Interviewer: The target is a beta-lactamase from Helicobacter: MCLCGFSSYFDMVKAALKNKNYQKAKEFHSKAESGMCGRKYYRLGLLYFKGDGVVQDRTRAFDYFLKAIKHGEIRAYHALGLIYQYGYERPQDIVRAKRCFEKGAEMGDFVAKIALERLLRSHSYRLRKAS

The starting nanobody, numbered sequentially along its chain, is: EVQLVESGGGLVQAGGSLRLFCAASGFTLSIYQISWLRQAPGKRREWVALIYGESSTAYADSVKDRFTISRDNAKNTVSLQMNSLKPEDTAIYFCARADFFSSVNYDEDYDYWGQGTQVTVSS

The predicted pose of the binder on its target:
């Protein structure tokens, strides 16, 4: 089970902003992020990607998925792969999509394996390899 | 309201066949991932089969070549044809939904679940 101090430091951020102590708010925010586990980063990525309960921000979602994999959350490889494959407000990158799906599959994420197989059979991937 | 309702479970002799159905309401099946999962007595729930996209399917190794998942978009149902049943296939079978972007590795990856249907395979 992942136990993070996320909420307590974000409460400190909120209090510091209310008191207009912006340097402390920045400091506490950095500590809150360092205490987050990969599972919570992955869920934040999903929330910002879809805009469920937050204003949609796919750039922020991408950054949260990157943080998730750095903290051991293998499900984020599939999400990153899809973002690279389809672009989603950034340049499409089929090579990085393939790498992400491969990493997810190697680490046991079943849906990343399916996504890799779909990518390798896709028209755009086959055209890329044939050139 | 989003609902998933399983049916078609029952008692069957080893080597026999059953077809399970998952009736979906409140959403369009074609833009979601639908899995069948099962839970045997005293065991953790395990993934069985997945259908998503136009024709993409996947199966757990233990059921590959015996089970077939399919979708009827006109009826908004997913079915699981189960052939060559073994006593080890005895379980409560659930259908569950995840959006396209989600993984399907853990129970938390699914946002809606049916109530389940019992399959019992006697030796």
């Amino acid at each position: 089970m992942c136990l993070c101090g996320f909420s307590s430091y974000f409460d400190m951020v909120k209090a510091a902003l209310k008191n207009k102590n912006y340097q402390k708010a920045k400091e506490f925010h950095s500590k809150a992020e360092s205490g987050m586990c990969g599972r919570k980063y992955y869920r934040l990525g999903l929330l910002y990607f879809k805009g469920d309960g937050v204003v949609q921000d796919r750039t922020r979602a991408f950054d949260y998925f990157l943080k998730a994999i750095k903290h051991g959350e293998i499900r984020a490889y599939h999400a990153l792969g899809l973002i690279y494959q389809y672009g989603y407000e950034r340049p499409q990158d089929i090579v990085r999509a393939k790498r992400c799906f491969e990493k997810g599959a190697e680490m046991g994420d079943f849906v990343a394996k399916i996504a890799l197989e779909r990518l390798l059979r896709s028209h755009s991937y086959r055209l890329r390899k044939a050139s | 309201e989003v609902q998933l309702v399983e049916s078609g479970g029952g008692l069957v002799q080893a080597g026999g066949s059953l077809r399970l159905f998952c009736a979906a309401s409140g959403f369009t099946l074609s833009i979601y991932q639908i899995s069948w999962l099962r839970q045997a007595p005293g065991k953790r729930r395990e993934w069985v089969a997945l259908i998503y996209g136009e024709s993409s399917t996947a199966y757990a190794d233990s059921v590959k070549d015996r089970f077939t998942i399919s979708r009827d978009n006109a009826k908004n149902t997913v079915s699981l044809q189960m052939n060559s049943l073994k006593p080890e296939d005895t379980a409560i079978y659930f259908c569950a939904r995840a959006d396209f972007f989600s993984s399907v590795n853990y129970d938390e990856d699914y946002d809606y679940w049916g109530q389940g249907t019992q399959v019992t395979v006697s030796s």

Designer: Every structure and outcome here is computed from a prediction of the binding interface, not measured.

Interviewer: What does Y52E/S102F/N105Y do to the binder?

Designer: Y52 in CDR2 rests against target I114 and R118. In CDR3, S102 grazes target Y42, H78 and V111, while N105 hydrogen-bonds to target D109. The mutant badly underperforms the start in silico. No reliable pose emerges, and no single change can be blamed.

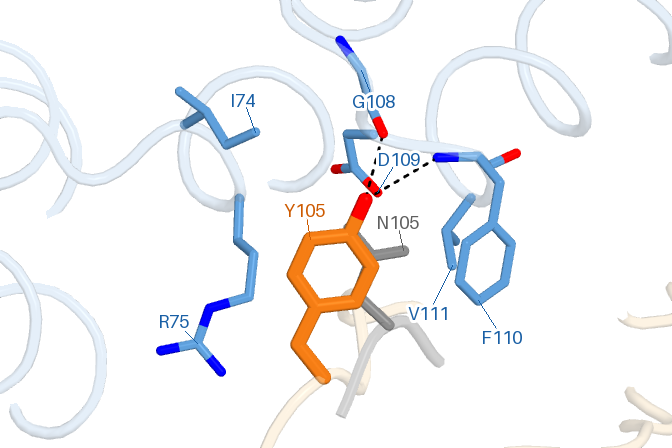
N105Y, old side chain gray and new orange, beside target I74, R75 and D109 in blue. Throughout, dashed lines are the polar contacts of just the one model drawn; some don't hold up in repeat predictions, and the text doesn't count them.

Interviewer: And D99A/E108R/D109P?

Designer: These CDR3 acids form salt bridges: D99 with target K50, E108 with target R39 and R75, and binder D109 with R75. This mutant also underperforms heavily, with no dependable pose. Lost charge pairing is a plausible cause, though proline could also distort the loop.

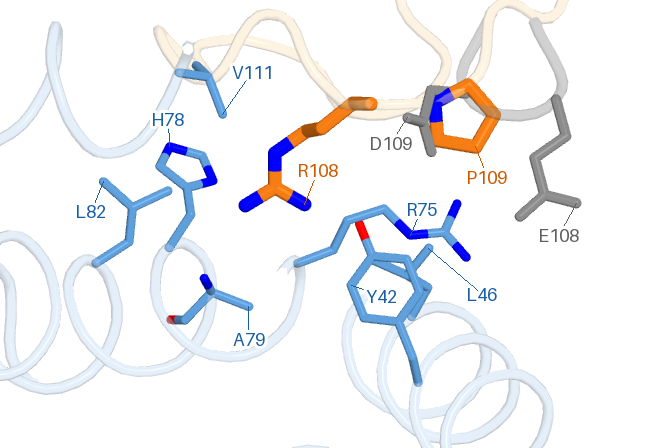
E108R/D109P overlaid on the earlier pose, with target Y42, R75 and H78.

Interviewer: What about E108I alone?

Designer: That removes only the glutamate bridging target R39 and R75. It underperforms the start by a wide margin. The binder's placement becomes uncertain, suggesting that those arginines need a negative partner.

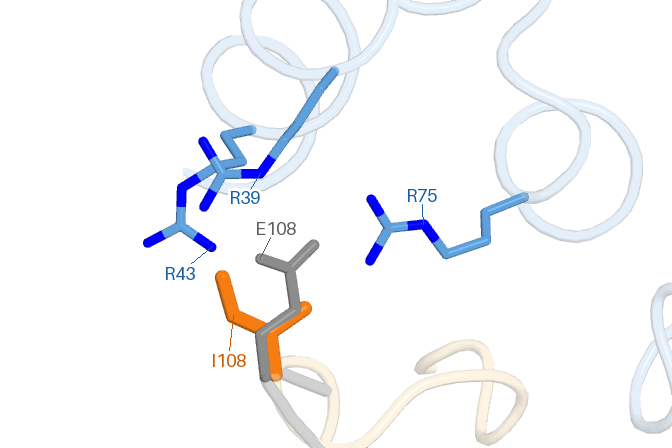
E108I overlaid on the earlier pose, with target R39, R43 and R75.

Interviewer: How does F101S fare?

Designer: F101 in CDR3 sits among target F49, F65, A79, L82, I83 and Y88. Serine underperforms severely and gives no convincing pose. It is probably too small and polar for this hydrophobic patch.

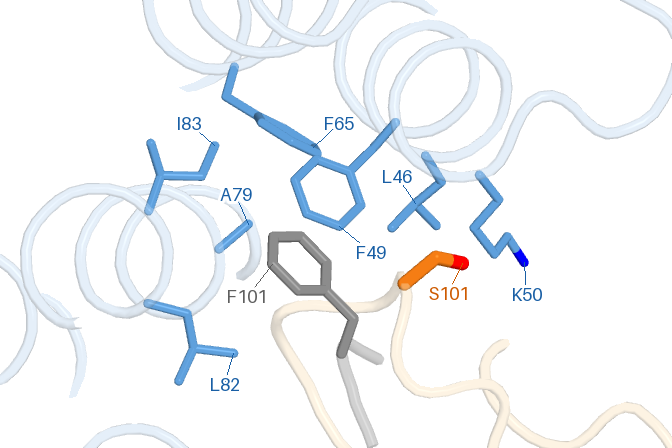
F101S overlaid on the earlier pose, with target F49, F65 and L82.

Interviewer: And S103T?

Designer: S103 in CDR3 touches target R75 and hydrogen-bonds to target D109 and, through the backbone, Y42. Threonine greatly underperforms the start, leaving the pose unresolved. It keeps a hydroxyl, so perhaps its extra methyl has no room.

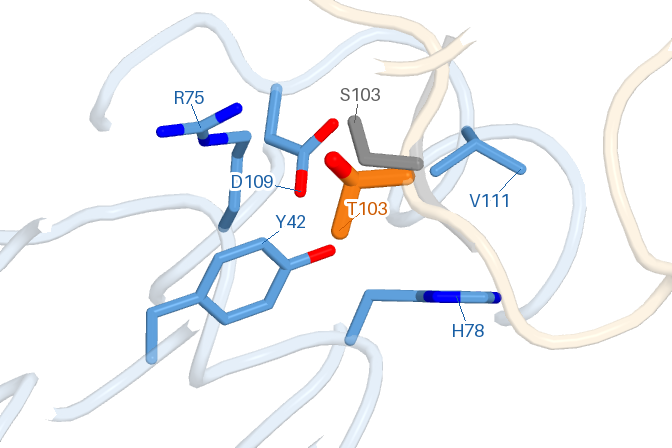
S103T overlaid on the earlier pose, with target Y42, R75 and D109.

Interviewer: What happens with Q33F?

Designer: Q33 in CDR1 only brushes target V111. The mutant outperforms the start in silico and becomes the current lead. Phenylalanine lies against target V111 and I114, probably covering that nonpolar surface better. Elsewhere, binder L50 and S56 replace Y52 against I114, and S102 gains a backbone hydrogen bond to target H78 as S103 loses its bond to Y42.

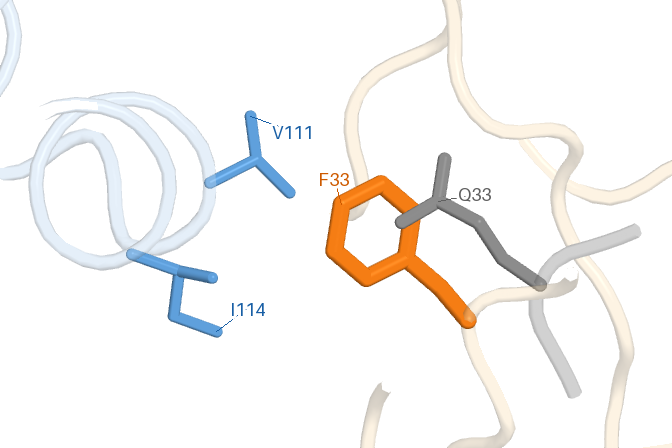
Q33F beside target V111 and I114.

Interviewer: What does F101I do on that background?

Designer: Here F101 contacts target L46, F49, F65, A79, L82 and I83. Isoleucine outperforms the current lead and is carried forward. It gives up F65 and I83 but adds target K50, whose salt bridge with binder D99 becomes a packing contact. Binder F100 reaches target F49, and F33 trades target I114 for H78. A compact hydrophobe may let the loop settle better.

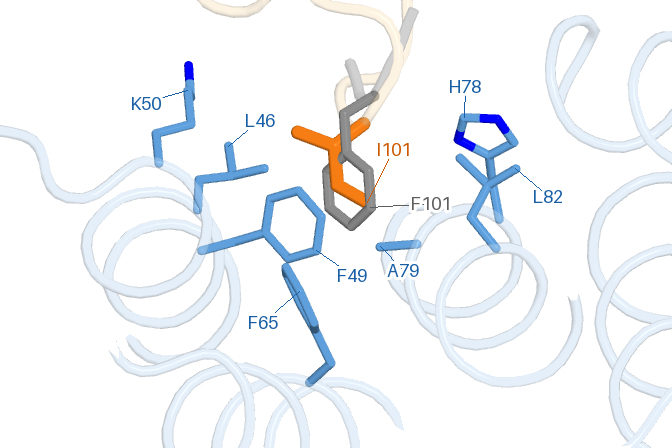
F101I among target L46, F49, K50, A79 and L82.

Interviewer: How about T57I/A58L/N105M?

Designer: In CDR2, T57 has no consistent target contact and A58 skims target I114, while N105 now leans on target R75. Together the changes outperform the current lead, and all three stay. I57 still makes no steady contact, L58 meets target F110, as does binder V104, and M105 stretches along target I74, R75 and D109. Added nonpolar packing may explain the gain, but no change is isolated.

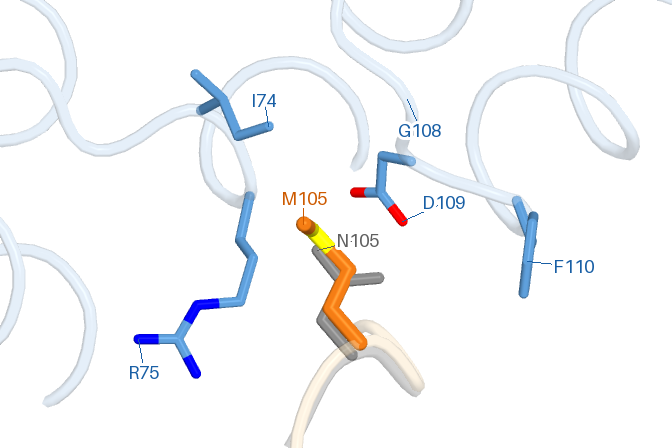
N105M beside target I74, R75 and D109.

Interviewer: And Y52Q?

Designer: Y52 lies against target R118. The mutant is about level with the current lead, so tyrosine stays. Glutamine hydrogen-bonds to R118, as does binder S56, so polar contacts seem to compensate for the ring.

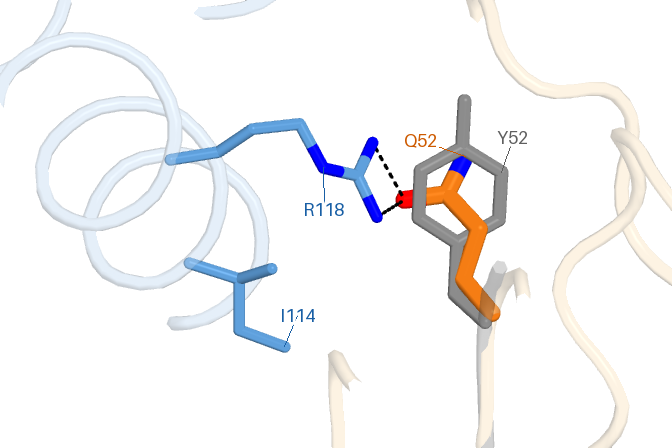
Y52Q beside target I114 and R118.

Interviewer: What about S56R?

Designer: S56 in CDR2 makes only glancing contact with target I114, R118 and R121. Arginine underperforms in silico and is dropped. It touches I114 and forms a salt bridge with target E117, but sits near the positive R121. Repulsion may outweigh the gains, and binder F33 and Y52 also lose contact with target H78 and R118, respectively.

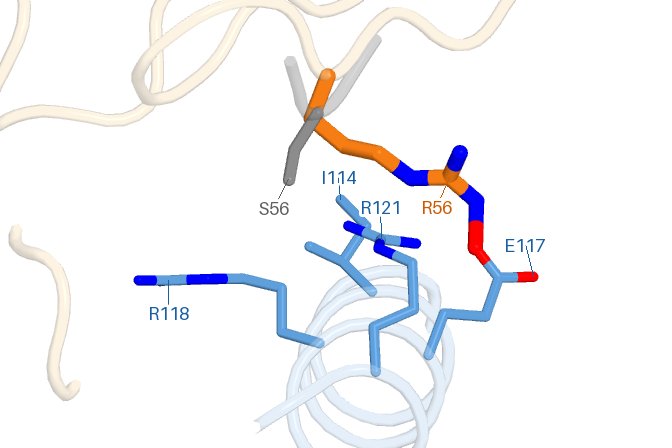
S56R among target I114, E117, R118 and R121.

Interviewer: How does I101Y compare?

Designer: I101 nestles against target F49, K50, A79 and L82. Tyrosine underperforms the current lead. It reaches target L46 but leaves A79 and L82, and neighbouring binder D99 and F100 lose contacts too. A larger ring with a polar tip probably fits this patch less well.

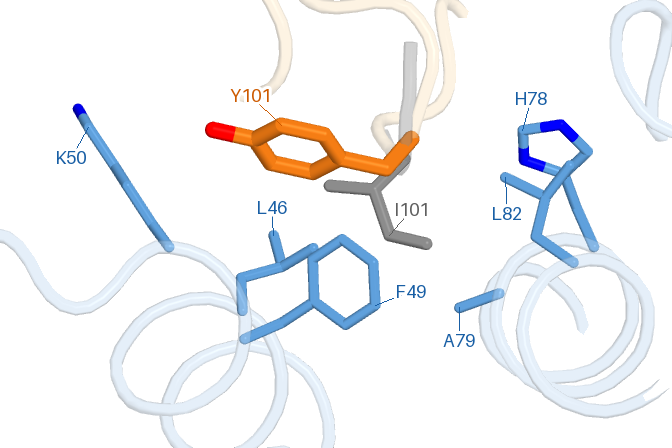
I101Y among target L46, F49, K50, A79 and L82.

Interviewer: And next door, F100N?

Designer: F100 covers target F49, L82 and Y88. The result is essentially a tie, and the current lead stands. Asparagine hardly reaches target H78 and L82, so the contacts don't explain why losing the ring costs so little.

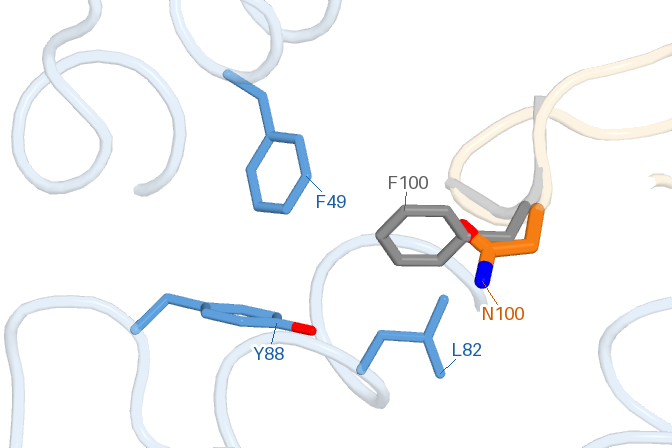
F100N beside target F49, L82 and Y88.

Interviewer: What does Y106G do?

Designer: Y106 in CDR3 presses against target R75. With glycine, the mutant underperforms drastically and has no trustworthy pose. The ring may hold that arginine in place, and glycine may also loosen the loop.

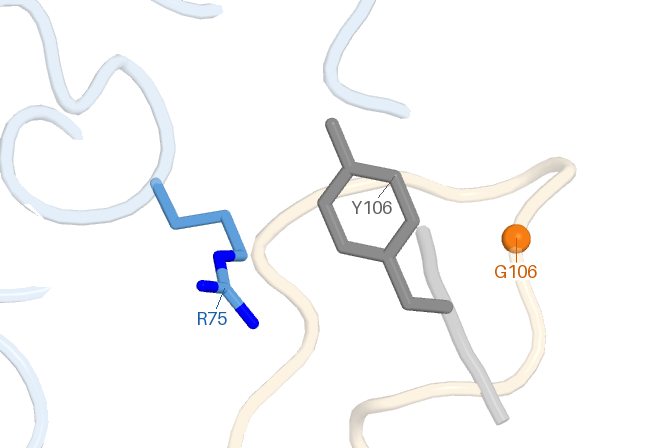
Y106G overlaid on the earlier pose, with target R75.

Interviewer: And S103R?

Designer: In the current lead, S103 hydrogen-bonds to target Y42 and D109 and touches R75. Arginine underperforms by a large margin, and the binder cannot be placed reliably. As with threonine, crowding is a likely cause, here perhaps compounded by repulsion from R75.

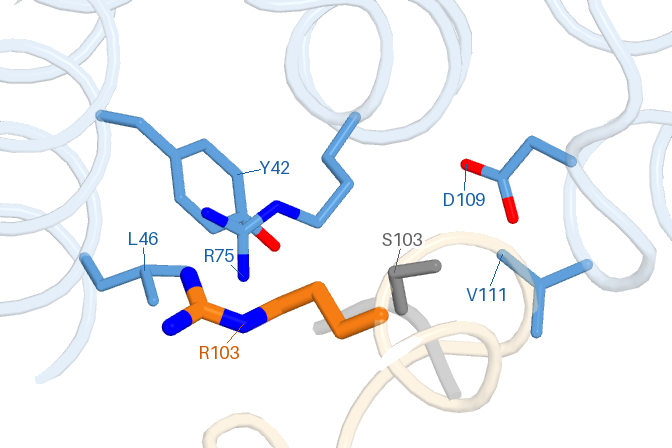
S103R overlaid on the earlier pose, with target Y42, R75 and D109.

Interviewer: What happens with L58G?

Designer: L58 rests on target F110. Glycine roughly matches the current lead, which keeps its leucine. Contact with F110 fades, while binder L50 meets target I114 and S56 hydrogen-bonds to target R118. Either these compensate or leucine contributes little.

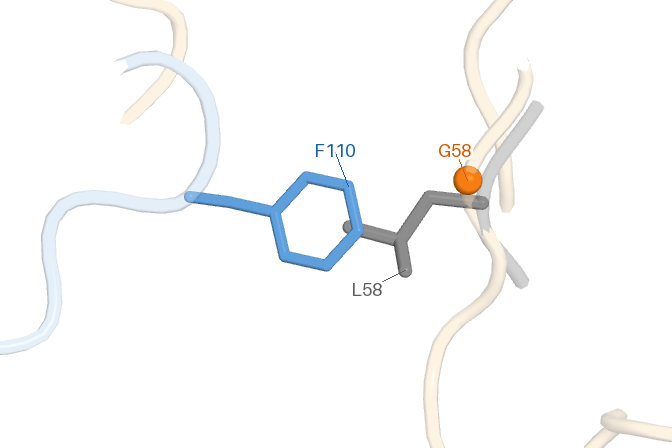
L58G beside target F110.

Interviewer: How about D109F in the binder?

Designer: This CDR3 aspartate forms a salt bridge with target R75. Phenylalanine underperforms sharply, with no credible pose. A bulky neutral ring presumably cannot replace the charge pairing.

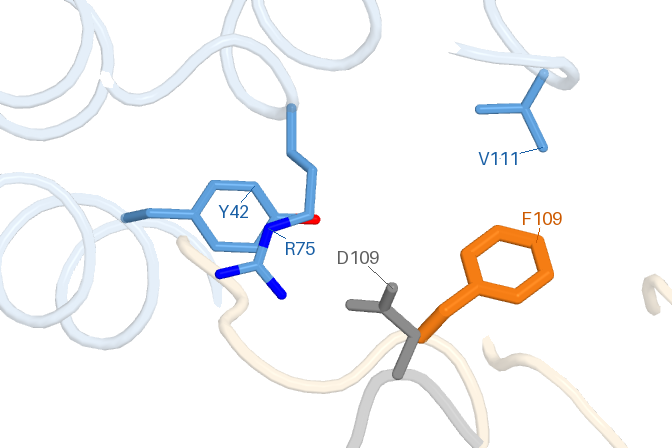
Binder D109F overlaid on the earlier pose, with target Y42, R75 and V111.

Interviewer: And F33Y/S56D/M105F?

Designer: F33 contacts target H78 and V111, S56 skirts target I114, R118 and R121, and M105 lies along target I74, R75 and D109. The combination underperforms the current lead. D56 gains salt bridges to R118 and R121, and F105 adds target G108, but Y33 loses H78, and binder D99 and F100 lose target K50 and F49. Those losses may outweigh the gains, though the responsible change is unclear.

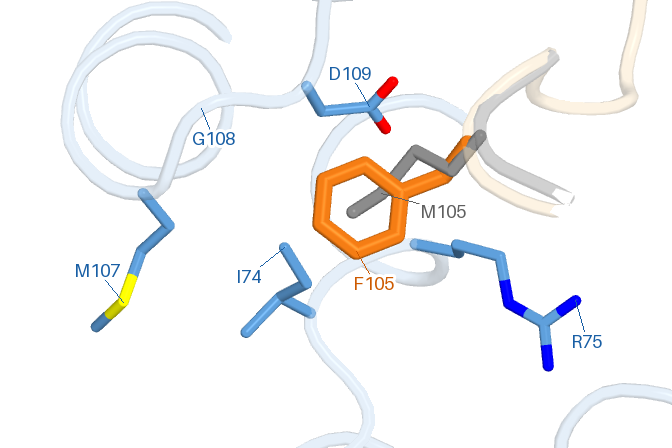
M105F beside target I74, R75, G108 and D109.

Interviewer: Which design ranks highest overall?

Designer: The one carrying Q33F/T57I/A58L/F101I/N105M. It far outperforms the start in silico, with a confidently predicted interface. Its sequence is: EVQLVESGGGLVQAGGSLRLFCAASGFTLSIYFISWLRQAPGKRREWVALIYGESSILYADSVKDRFTISRDNAKNTVSLQMNSLKPEDTAIYFCARADFISSVMYDEDYDYWGQGTQVTVSS

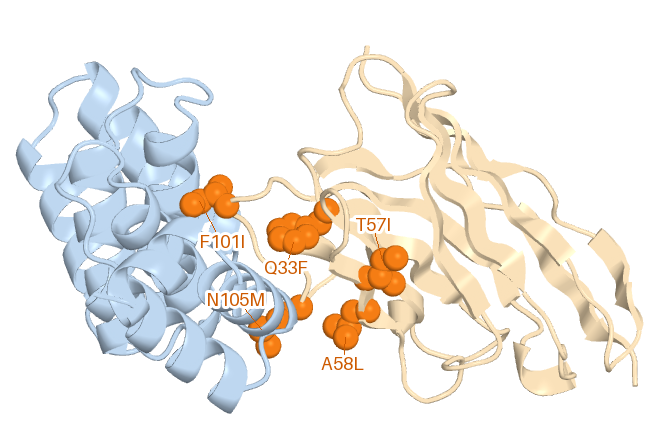
The final complex, target pale blue and binder pale orange, with side chains that differ from the start as orange spheres.

Interviewer: What does this target want from a binder?

Designer: The predictions favor a CDR3 built around target R75: acids at binder 108 and 109, with 108 also reaching target R39, tyrosine at 106, and a small serine at 103 bonding to target Y42 and D109. They also favor a compact hydrophobe at binder 101 against target F49, A79 and L82, and phenylalanine at 33 against target H78 and V111. Methionine at 105 fits, though its support comes only from combined changes.

Binder positions 52, 58 and 100 look more tolerant. The predictions argue against removing the acids at 108 and 109, enlarging 103, stripping the ring from 106, putting serine or tyrosine at 101, or placing arginine at 56 beside target R121.